The target, an HTH arsR-type domain-containing protein: METVLRGSSNFDSSRTMGGMQTLPHPARDEIRIEAVLHALADPVRLHIVRELAQCPDGVSCGVMDLGISPSTLTHHVRTLREAGVVFVRPRGTSRISSLRRDDLDALYPGLLNGVLAAPR

The starting design, a 71-residue minibinder: GPSEEELEEAYYDSPEARLEAAMALARRRARRRGISTRTFIRRLREAFLRHEEEGIDGLLAAVDEFLRELQ

Backbone model:
């Protein structure tokens, strides 16, 4: 099931469990650069992406302490997910977010690294 | 990280290396001019939308335009 979301043409969204369990993600070939750039052009979303870059296995939304409401965080994560920057999967009663680094690096080599280069 | 000279040389090595080198150089130049990461990305998106090329070719064209602005 999870392997279908990484570059496969056979995406299946027929399941829905417990609210946010079956979230849509663009396939690799559906990712558009203008949507990616829009999603990354925000200081909160950049912070989220930097946090995820340090955690390849993903981070629960409840663990990210950004000083914003849970609904605002959910909205930002949705924007990143719909652009193809982030993959969201269920884990128990929570959701785990991770970067779609392999997809973005395949489509746009150097883009994500250029964005993540942080000043000291 | 690599010097600007090394990035410029990598620019001509291969199509795959061109975007990575151009992005790294553009980000460094933007940072030296005090352009925030958010503003860098917003301007890059605006440049991309002005070009007719799609995908990586369009993105490279946009980065090249931004590089010239950052001279």
């Amino acid at each position: 099931m999870e392997t279908v979301l990484r570059g496969s043409s056979n995406f299946d969204s027929s399941r829905t469990m417990g609210g946010m369990q079956t979230l849509p993600h663009p396939a690799r070939d559906e990712i558009r650069i203008e949507a990616v750039l829009h999603a990354l052009a925000d200081p909160v979303r950049l912070h989220i992406v930097r946090e995820l870059a340090q955690c390849p296995d993903g981070v629960s939304c409840g663990v990210m302490d950004l000083g914003i409401s849970p609904s605002t965080l959910t909205h930002h994560v949705r924007t990143l997910r719909e652009a193809g920057v982030v993959f969201v999967r269920p884990r128990g009663t929570s959701r785990i977010s991770s970067l779609r680094r392999d997809d973005l690096d395949a489509l746009y080599p150097g883009l994500l690294n250029g964005v993540l280069a942080a000043p000291r | 990280g690599p010097s600007e000279e090394e990035l410029e040389e990598a620019y001509y090595d291969s199509p795959e290396a061109r975007l990575e080198a151009a992005m790294a150089l553009a980000r460094r130049r933007a940072r030296r001019r005090g352009i925030s990461t958010r503003t860098f990305i917003r301007r890059l998106r605006e440049a991309f939308l002005r070009h007719e090329e799609e995908g990586i070719d369009g993105l490279l064209a946009a980065v090249d335009e931004f590089l010239r602005e950052l001279q």

The site combined two stretches of the target. One supplied the hydrophobic Ile33, Leu37, Leu40 and Leu46, alongside Glu34 and His38; the other supplied the Tyr108–Pro109–Gly110 loop, followed by Leu111 and Val115. Binder helix 3 lay mainly against the first stretch and helix 2 against the second, while helix 4 reached both. Below, target residues are labelled as such, and all others belong to the binder.

All structures and outcomes here were computed, with no affinity measurement behind them. Each candidate was built on and compared with the reference, meaning the best design up to that point.

Candidate 1 combined p.Glu16Phe, p.Arg31Met and p.Arg38Asn. In helix 2, Glu16 grazed target Pro109 and Arg31 grazed target Ala117 and Pro119, while Arg38 in helix 3 rested against target Ala41, Asp42 and Pro43. It ranked far worse than the start and could not be placed reliably. Asparagine may have been too short to replace arginine's packing, although the three effects were not separable.

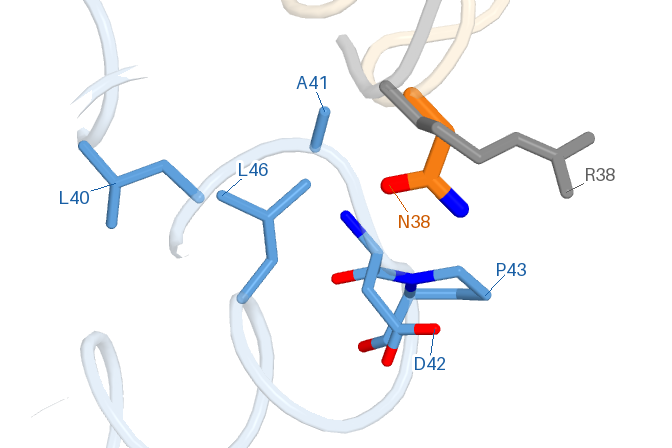
The p.Arg38Asn substitution laid onto the reference pose, with the old side chain gray, the new one orange, and target residues including Ala41, Asp42 and Pro43 blue. Dashes in these pictures mark polar contacts in a single prediction; the description keeps to bonds found in a majority of the models.

Candidate 2 carried p.Pro15Tyr, p.Phe48Val and p.Leu59Ile. Pro15 had no lasting target contact, Phe48 in helix 3 covered target Ile33 and Glu34, and Leu59 in helix 4 met target Ile33, Tyr108 and Leu111. The predicted effect was strongly negative, and no dependable pose emerged. Reshaping two side chains around target Ile33 may have loosened that patch.

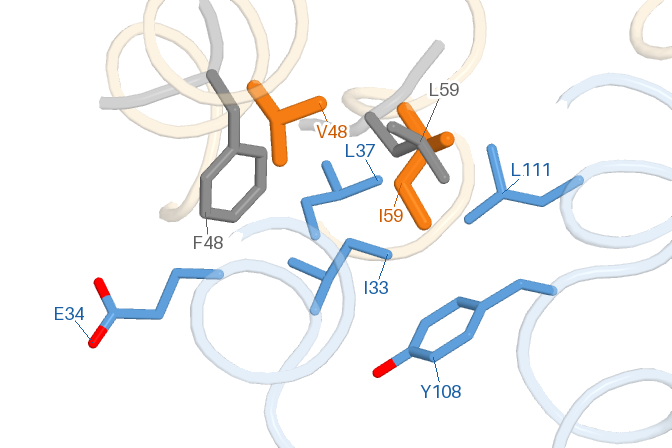
Substitutions p.Leu59Ile and p.Phe48Val beside target Ile33, Glu34, Leu37, Tyr108 and Leu111.

Candidate 3 introduced p.Arg31Tyr, p.Ile41Arg and p.Leu44Ile. Arg31 was peripheral and Leu44 only brushed target Leu37, but Ile41 in helix 3 sat among target Leu37, Leu40, Ala41, Leu46 and Val115. The set was predicted to impair binding severely, leaving the pose uncertain. A long, charged side chain in that hydrophobic pocket was the likeliest cause, though it was not tested alone.

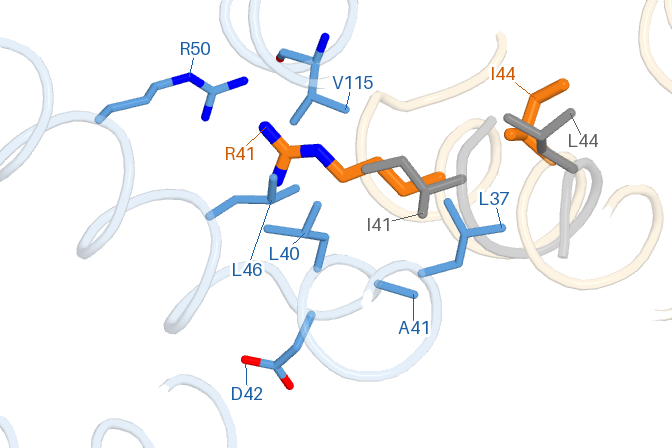
Substitutions p.Ile41Arg and p.Leu44Ile laid onto the reference pose, near target Leu37, Leu40, Leu46 and Val115.

Candidate 4 made one substitution, p.Leu19Phe, where helix 2 leaned on target Tyr108 and Pro109. It ranked worse. With no trustworthy pose to inspect, one could only infer that the larger, rigid ring fitted this loop less well than leucine.

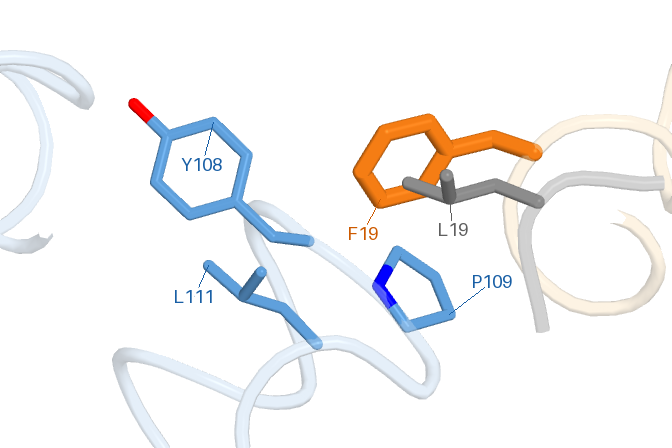
The p.Leu19Phe substitution with target Tyr108, Pro109 and Leu111.

Candidate 5 carried p.Arg45Met in helix 3. The arginine had lain across target Leu37 and His38 and donated a hydrogen bond to the backbone of target Glu34. This substitution was predicted to improve binding greatly, and the candidate became the reference. Met45 kept the packing without the hydrogen bond. Elsewhere, Glu20 gained contact with target Pro109, Thr37 reached target Val115, and Arg27 formed a hydrogen bond to the backbone of target Gly114, while Leu59 lost target Leu111. Methionine probably covered target Leu37 without the cost of partly burying a charge, letting both helices settle.

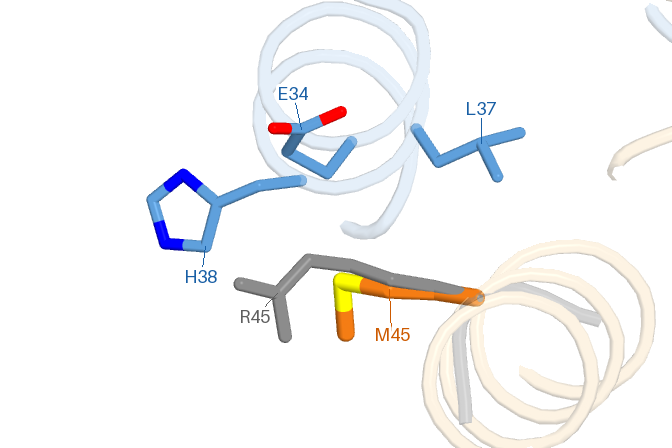
The p.Arg45Met substitution with target Glu34, Leu37 and His38.

Candidate 6 combined p.Ile35Met, p.Arg42Glu and p.Met45Arg. Ile35, in the loop before helix 3, had no regular target partner; Arg42 skimmed target Ala41, and Met45 covered target Leu37 and His38. It ranked far worse, with no reliable placement. Restoring Arg45 plausibly undid the earlier gain, but the other substitutions could have contributed.

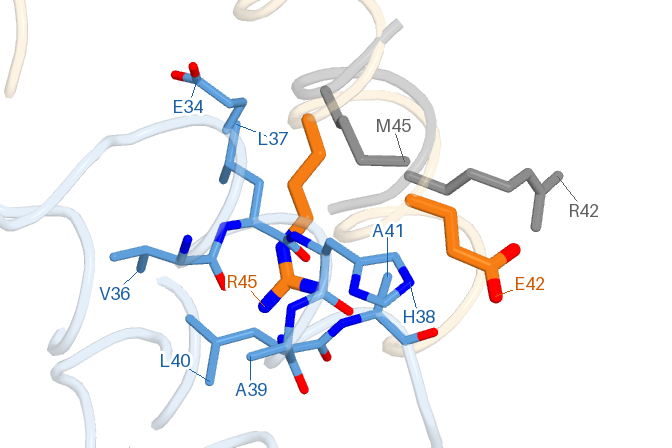
Substitutions p.Met45Arg and p.Arg42Glu laid onto the reference pose, near target Glu34, Leu37, His38 and Ala41.

Candidate 7 carried p.Phe48Val alone, removing the ring that covered target Ile33 and Glu34. A large reduction in affinity was expected, and the pose was unresolved. In this sequence background, valine may have been too small to maintain the packing.

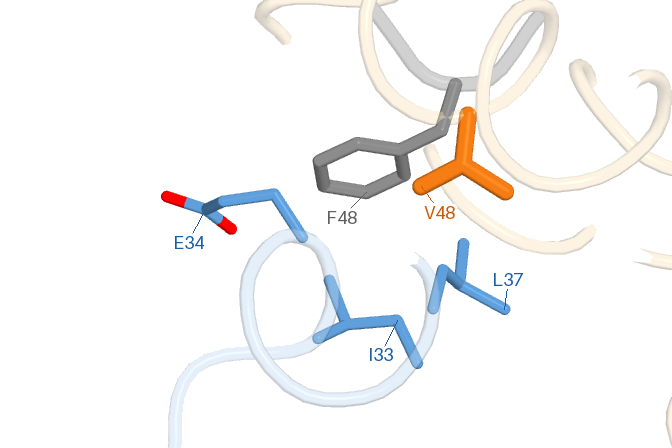
The p.Phe48Val substitution laid onto the reference pose, with target Ile33, Glu34 and Leu37.

Candidate 8 carried only p.Ile35Met, at the loop position that stood clear of the target. Its predicted effect was strongly negative. Met35 made no persistent contact either, so the contacts did not explain the result.

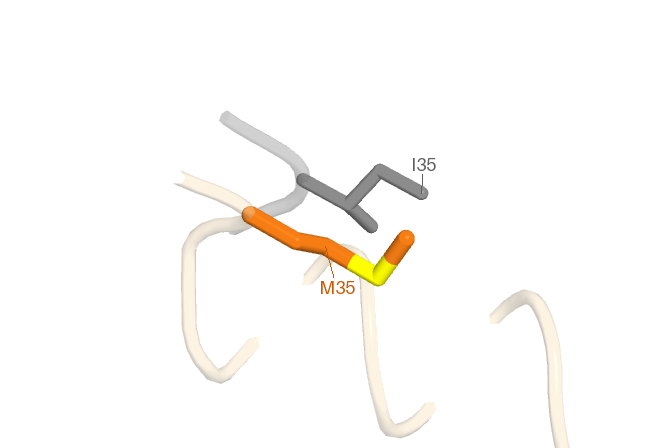
The p.Ile35Met substitution, with no target residue close enough to be drawn.

Candidate 9 introduced p.Glu52Tyr in the loop after helix 3, where glutamate had no stable target contact. It ranked far worse. Tyr52 met target Leu46, with the binder in a different pose, suggesting that an exposed aromatic ring had encouraged a competing arrangement.

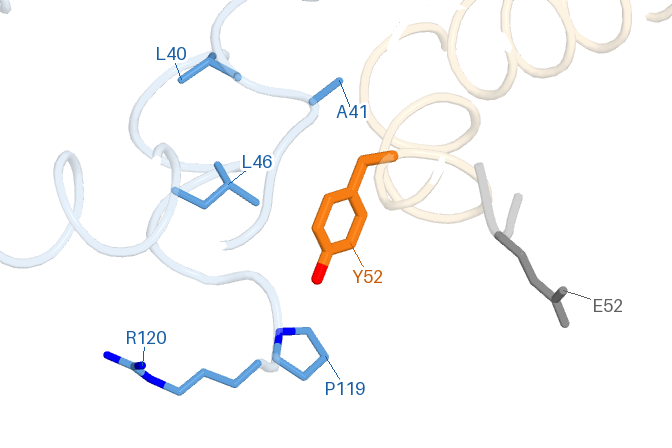
The p.Glu52Tyr substitution, with the old binder laid onto the new pose near target Leu40, Ala41, Leu46, Pro119 and Arg120.

Candidate 10 brought together p.Leu19Phe, p.Phe48Val and p.Ile56Asp. Leu19 contacted target Tyr108 and Pro109, Phe48 covered target Ile33 and Glu34, and Ile56 in helix 4 lightly touched target Leu107 through Pro109. Binding was predicted to be greatly impaired, and no convincing pose remained. The first two substitutions had each ranked poorly alone, and aspartate beside a largely nonpolar patch may have added a penalty.

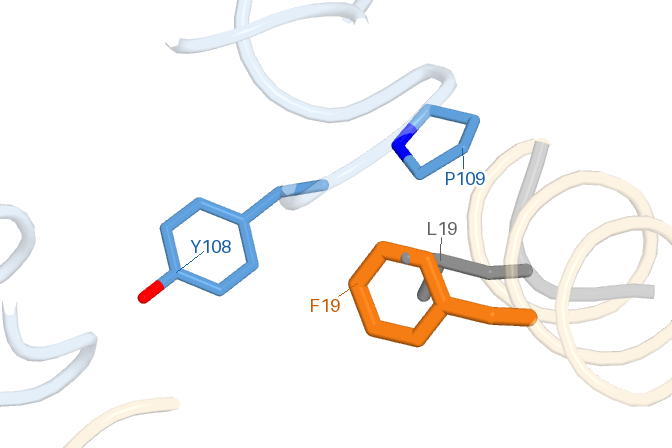
The p.Leu19Phe substitution beside target Tyr108 and Pro109.

Candidate 11 carried p.Arg31Glu, p.Phe48Val and p.Leu59Pro. Arg31 grazed target Ala117 and Ala118, while Phe48 and Leu59 shared target Ile33, the leucine also reaching target Tyr108. This combination ranked far worse and lacked a dependable pose. Proline could have disrupted helix 4, compounding the loss of the ring at position 48.

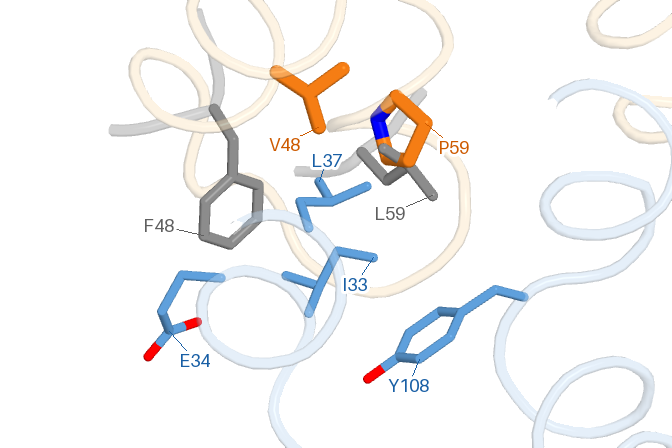
Substitutions p.Leu59Pro and p.Phe48Val with target Ile33, Glu34, Leu37 and Tyr108.

Candidate 12 carried p.Leu59Ile, at the residue bridging target Ile33 and Tyr108. It was expected to reduce affinity sharply. Ile59 kept both partners, but Arg27 lost its hydrogen bond to target Gly114 and gained contact with target Ala117. Branching nearer the backbone may have shifted how the helices packed, with effects reaching across the interface.

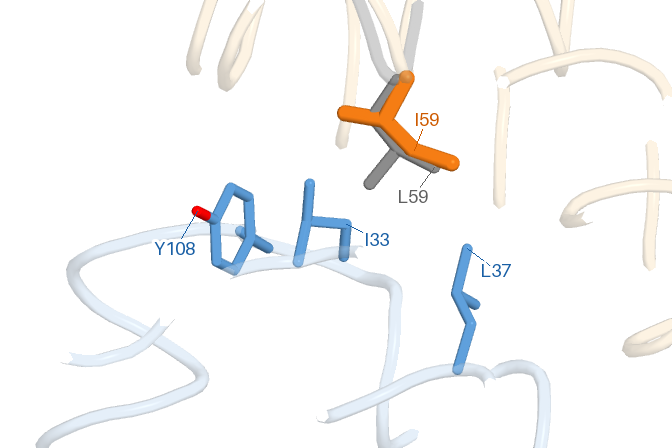
The p.Leu59Ile substitution with target Ile33, Leu37 and Tyr108.

In candidate 13, p.Arg38Ser shortened the side chain lying along target Ala41, Asp42 and Pro43. The predicted effect was large and negative, and the binder could not be positioned with confidence. Together with the earlier asparagine variant, this suggested a need for arginine's reach, and perhaps its positive charge near target Asp42.

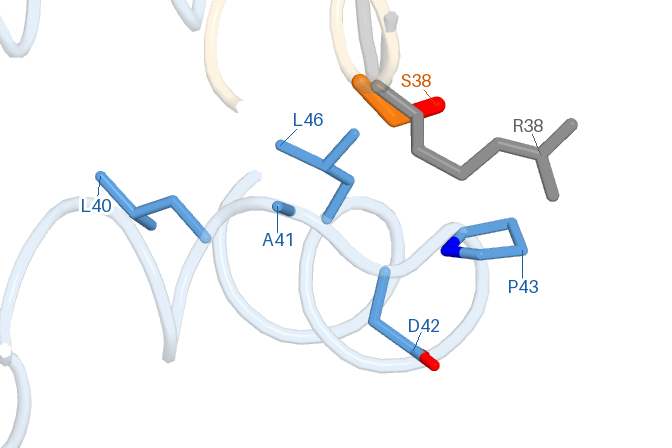
The p.Arg38Ser substitution laid onto the reference pose, near target Ala41, Asp42 and Pro43.

Candidate 14 combined p.Met23Ala, p.Phe48Val and p.Glu69Arg. Met23 in helix 2 lay over target Gly110 and Leu111, Phe48 met target Ile33 and Glu34, and Glu69 in helix 4 had no consistent partner. It ranked far worse, without a credible pose. Trimming two hydrophobic contacts probably cost packing, although p.Phe48Val alone had already produced a large drop.

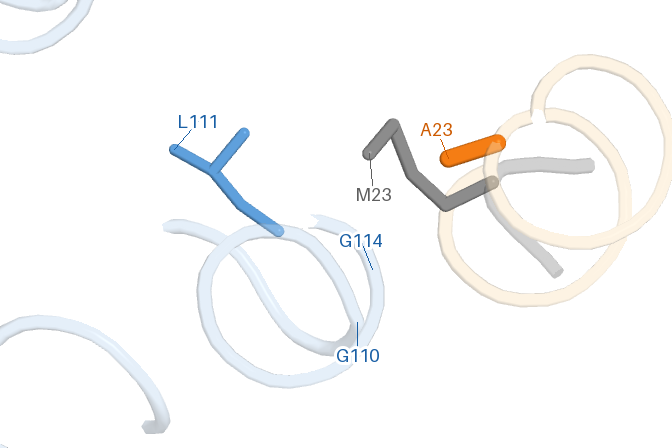
The p.Met23Ala substitution laid onto the reference pose, with target Gly110, Leu111 and Gly114.

Candidate 15 introduced p.Met23Ser, p.Arg27Gln and p.Phe48Asn. Met23 and Phe48 made the contacts just described, and Arg27 in helix 2 hydrogen-bonded to the backbone of target Gly114. The trio was predicted to impair binding heavily, and its placement was uncertain. Two nonpolar contacts had turned polar, and glutamine may have fallen short of the backbone that arginine reached.

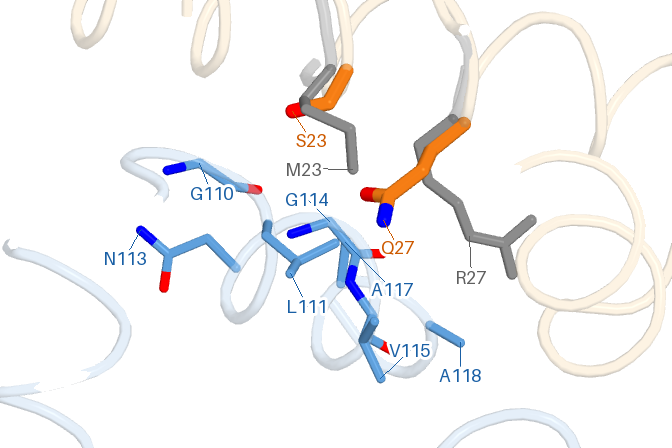
Substitutions p.Met23Ser and p.Arg27Gln laid onto the reference pose, near target Gly110, Leu111 and Gly114.

Candidate 16 combined p.Ile35Met, p.Arg42Glu and p.Phe48Val. Ile35 stood clear of the target, Arg42 skimmed target Ala41, and Phe48 covered target Ile33 and Glu34. It ranked better and became the reference, carrying all three forward with Met45. Val48 contacted target Ile33 and Leu37, and Leu59 regained target Leu111, while Met35 stayed off the interface and Glu42 still only skimmed target Ala41. Since p.Ile35Met and p.Phe48Val had each ranked far worse alone, the benefit apparently depended on the combination, perhaps through a subtle reseating of helix 3. The contacts did not reveal why, and p.Arg42Glu was never isolated.

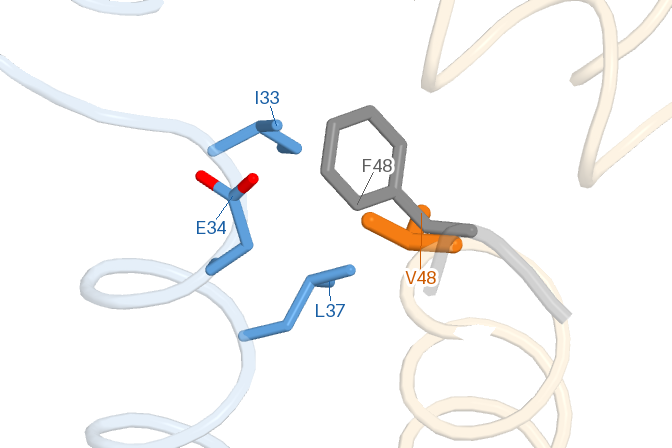
The p.Phe48Val substitution with target Ile33, Glu34 and Leu37.

Candidate 17 carried p.Leu19Asp, p.Ala24Glu and p.Gly55Glu. Leu19 rested on target Tyr108 and Pro109, Ala24 had no lasting contact, and the loop residue Gly55 brushed target Ile33 and Tyr108. Affinity was expected to fall steeply, and no reliable pose was found. Carboxylates at positions 19 and 55 would probably have shed water against these surfaces with little compensation.

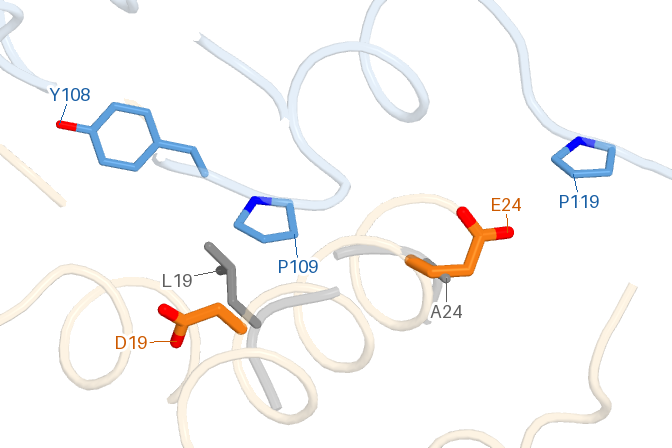
Substitutions p.Leu19Asp and p.Ala24Glu laid onto the reference pose, with target Tyr108, Pro109 and Pro119.

Candidate 18 introduced p.Glu20Tyr, p.Arg31Gly and p.Leu49Lys. Glu20 lay against target Pro109 and Gly110, Arg31 by now hydrogen-bonded to the backbone of target Ala118, and Leu49 in helix 3 grazed target Glu34. The predicted effect was roughly neutral, so the reference stayed. Tyr20 kept both partners, whereas Gly31 and Lys49 had no persistent ones; Leu44 settled against target Leu37, and Val48 lost target Ile33. Either these edge positions were tolerant, or gains and losses cancelled.

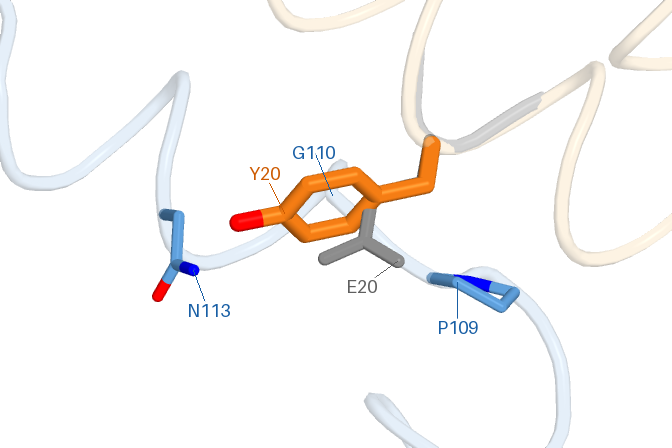
The p.Glu20Tyr substitution with target Pro109, Gly110 and Asn113.

Candidate 19 combined p.Leu19Phe, p.Glu20Lys and p.Leu49Phe. Leu19 and Glu20 together covered target Tyr108 through Gly110, and Leu49 lightly touched target Glu34. It ranked far worse, with the pose undetermined. Phenylalanine at position 19 was again a plausible culprit, possibly aggravated by the neighbouring charge reversal or the added bulk at 49.

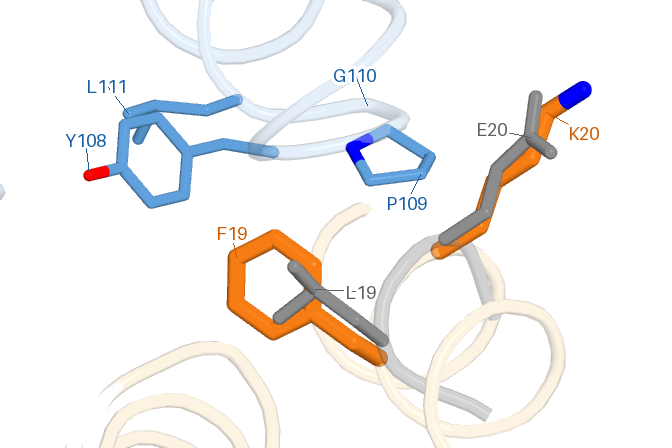
Substitutions p.Leu19Phe and p.Glu20Lys with target Tyr108, Pro109, Gly110 and Leu111.

The best design overall was candidate 16: GPSEEELEEAYYDSPEARLEAAMALARRRARRRGMSTRTFIERLMEAVLRHEEEGIDGLLAAVDEFLRELQ

It differed from the start by p.Ile35Met, p.Arg42Glu, p.Arg45Met and p.Phe48Val, ranked far better than that design, and had a confidently predicted interface.

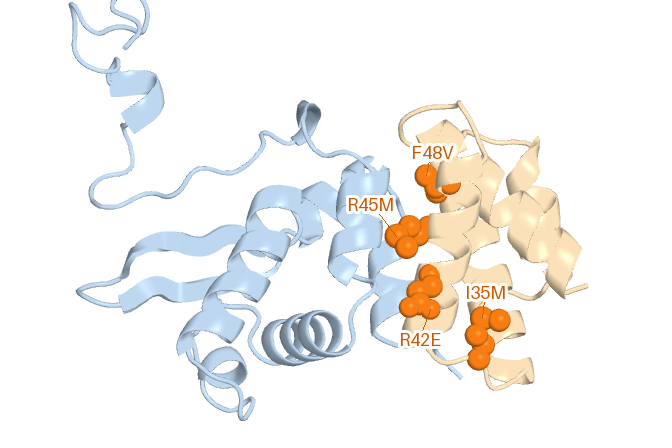
The whole final complex, with the target pale blue, the binder pale orange, and the side chains that differ from the start as orange spheres.

The predictions favored a hydrophobic face on helix 3, with Ile41 in the pocket lined by target Leu37, Leu40, Ala41, Leu46 and Val115, and methionine rather than arginine at 45, over target Leu37 and His38. Beside this core they favored a long Arg38 near target Pro43. Thr37, never varied, met target Leu46 and Val115 and hydrogen-bonded to target Arg50. Position 48 suited a nonpolar side chain against target Ile33, but valine was favored only in the company of Met35, Glu42 and Met45.

Around the target's Tyr108 loop, the preferred residues were leucines at 19 and 59. Met23 over target Gly110 and Leu111 and the hydrogen bond from Arg27 to target Gly114 also appeared useful, though neither residue was changed alone. Positions 20, 31 and 49 tolerated one joint substitution. The predictions argued against charge at 19 or 41, an aromatic ring at 19 or 52, short side chains at 23 or 38, and isoleucine or proline at 59, with the firmest evidence where a substitution had been tried by itself.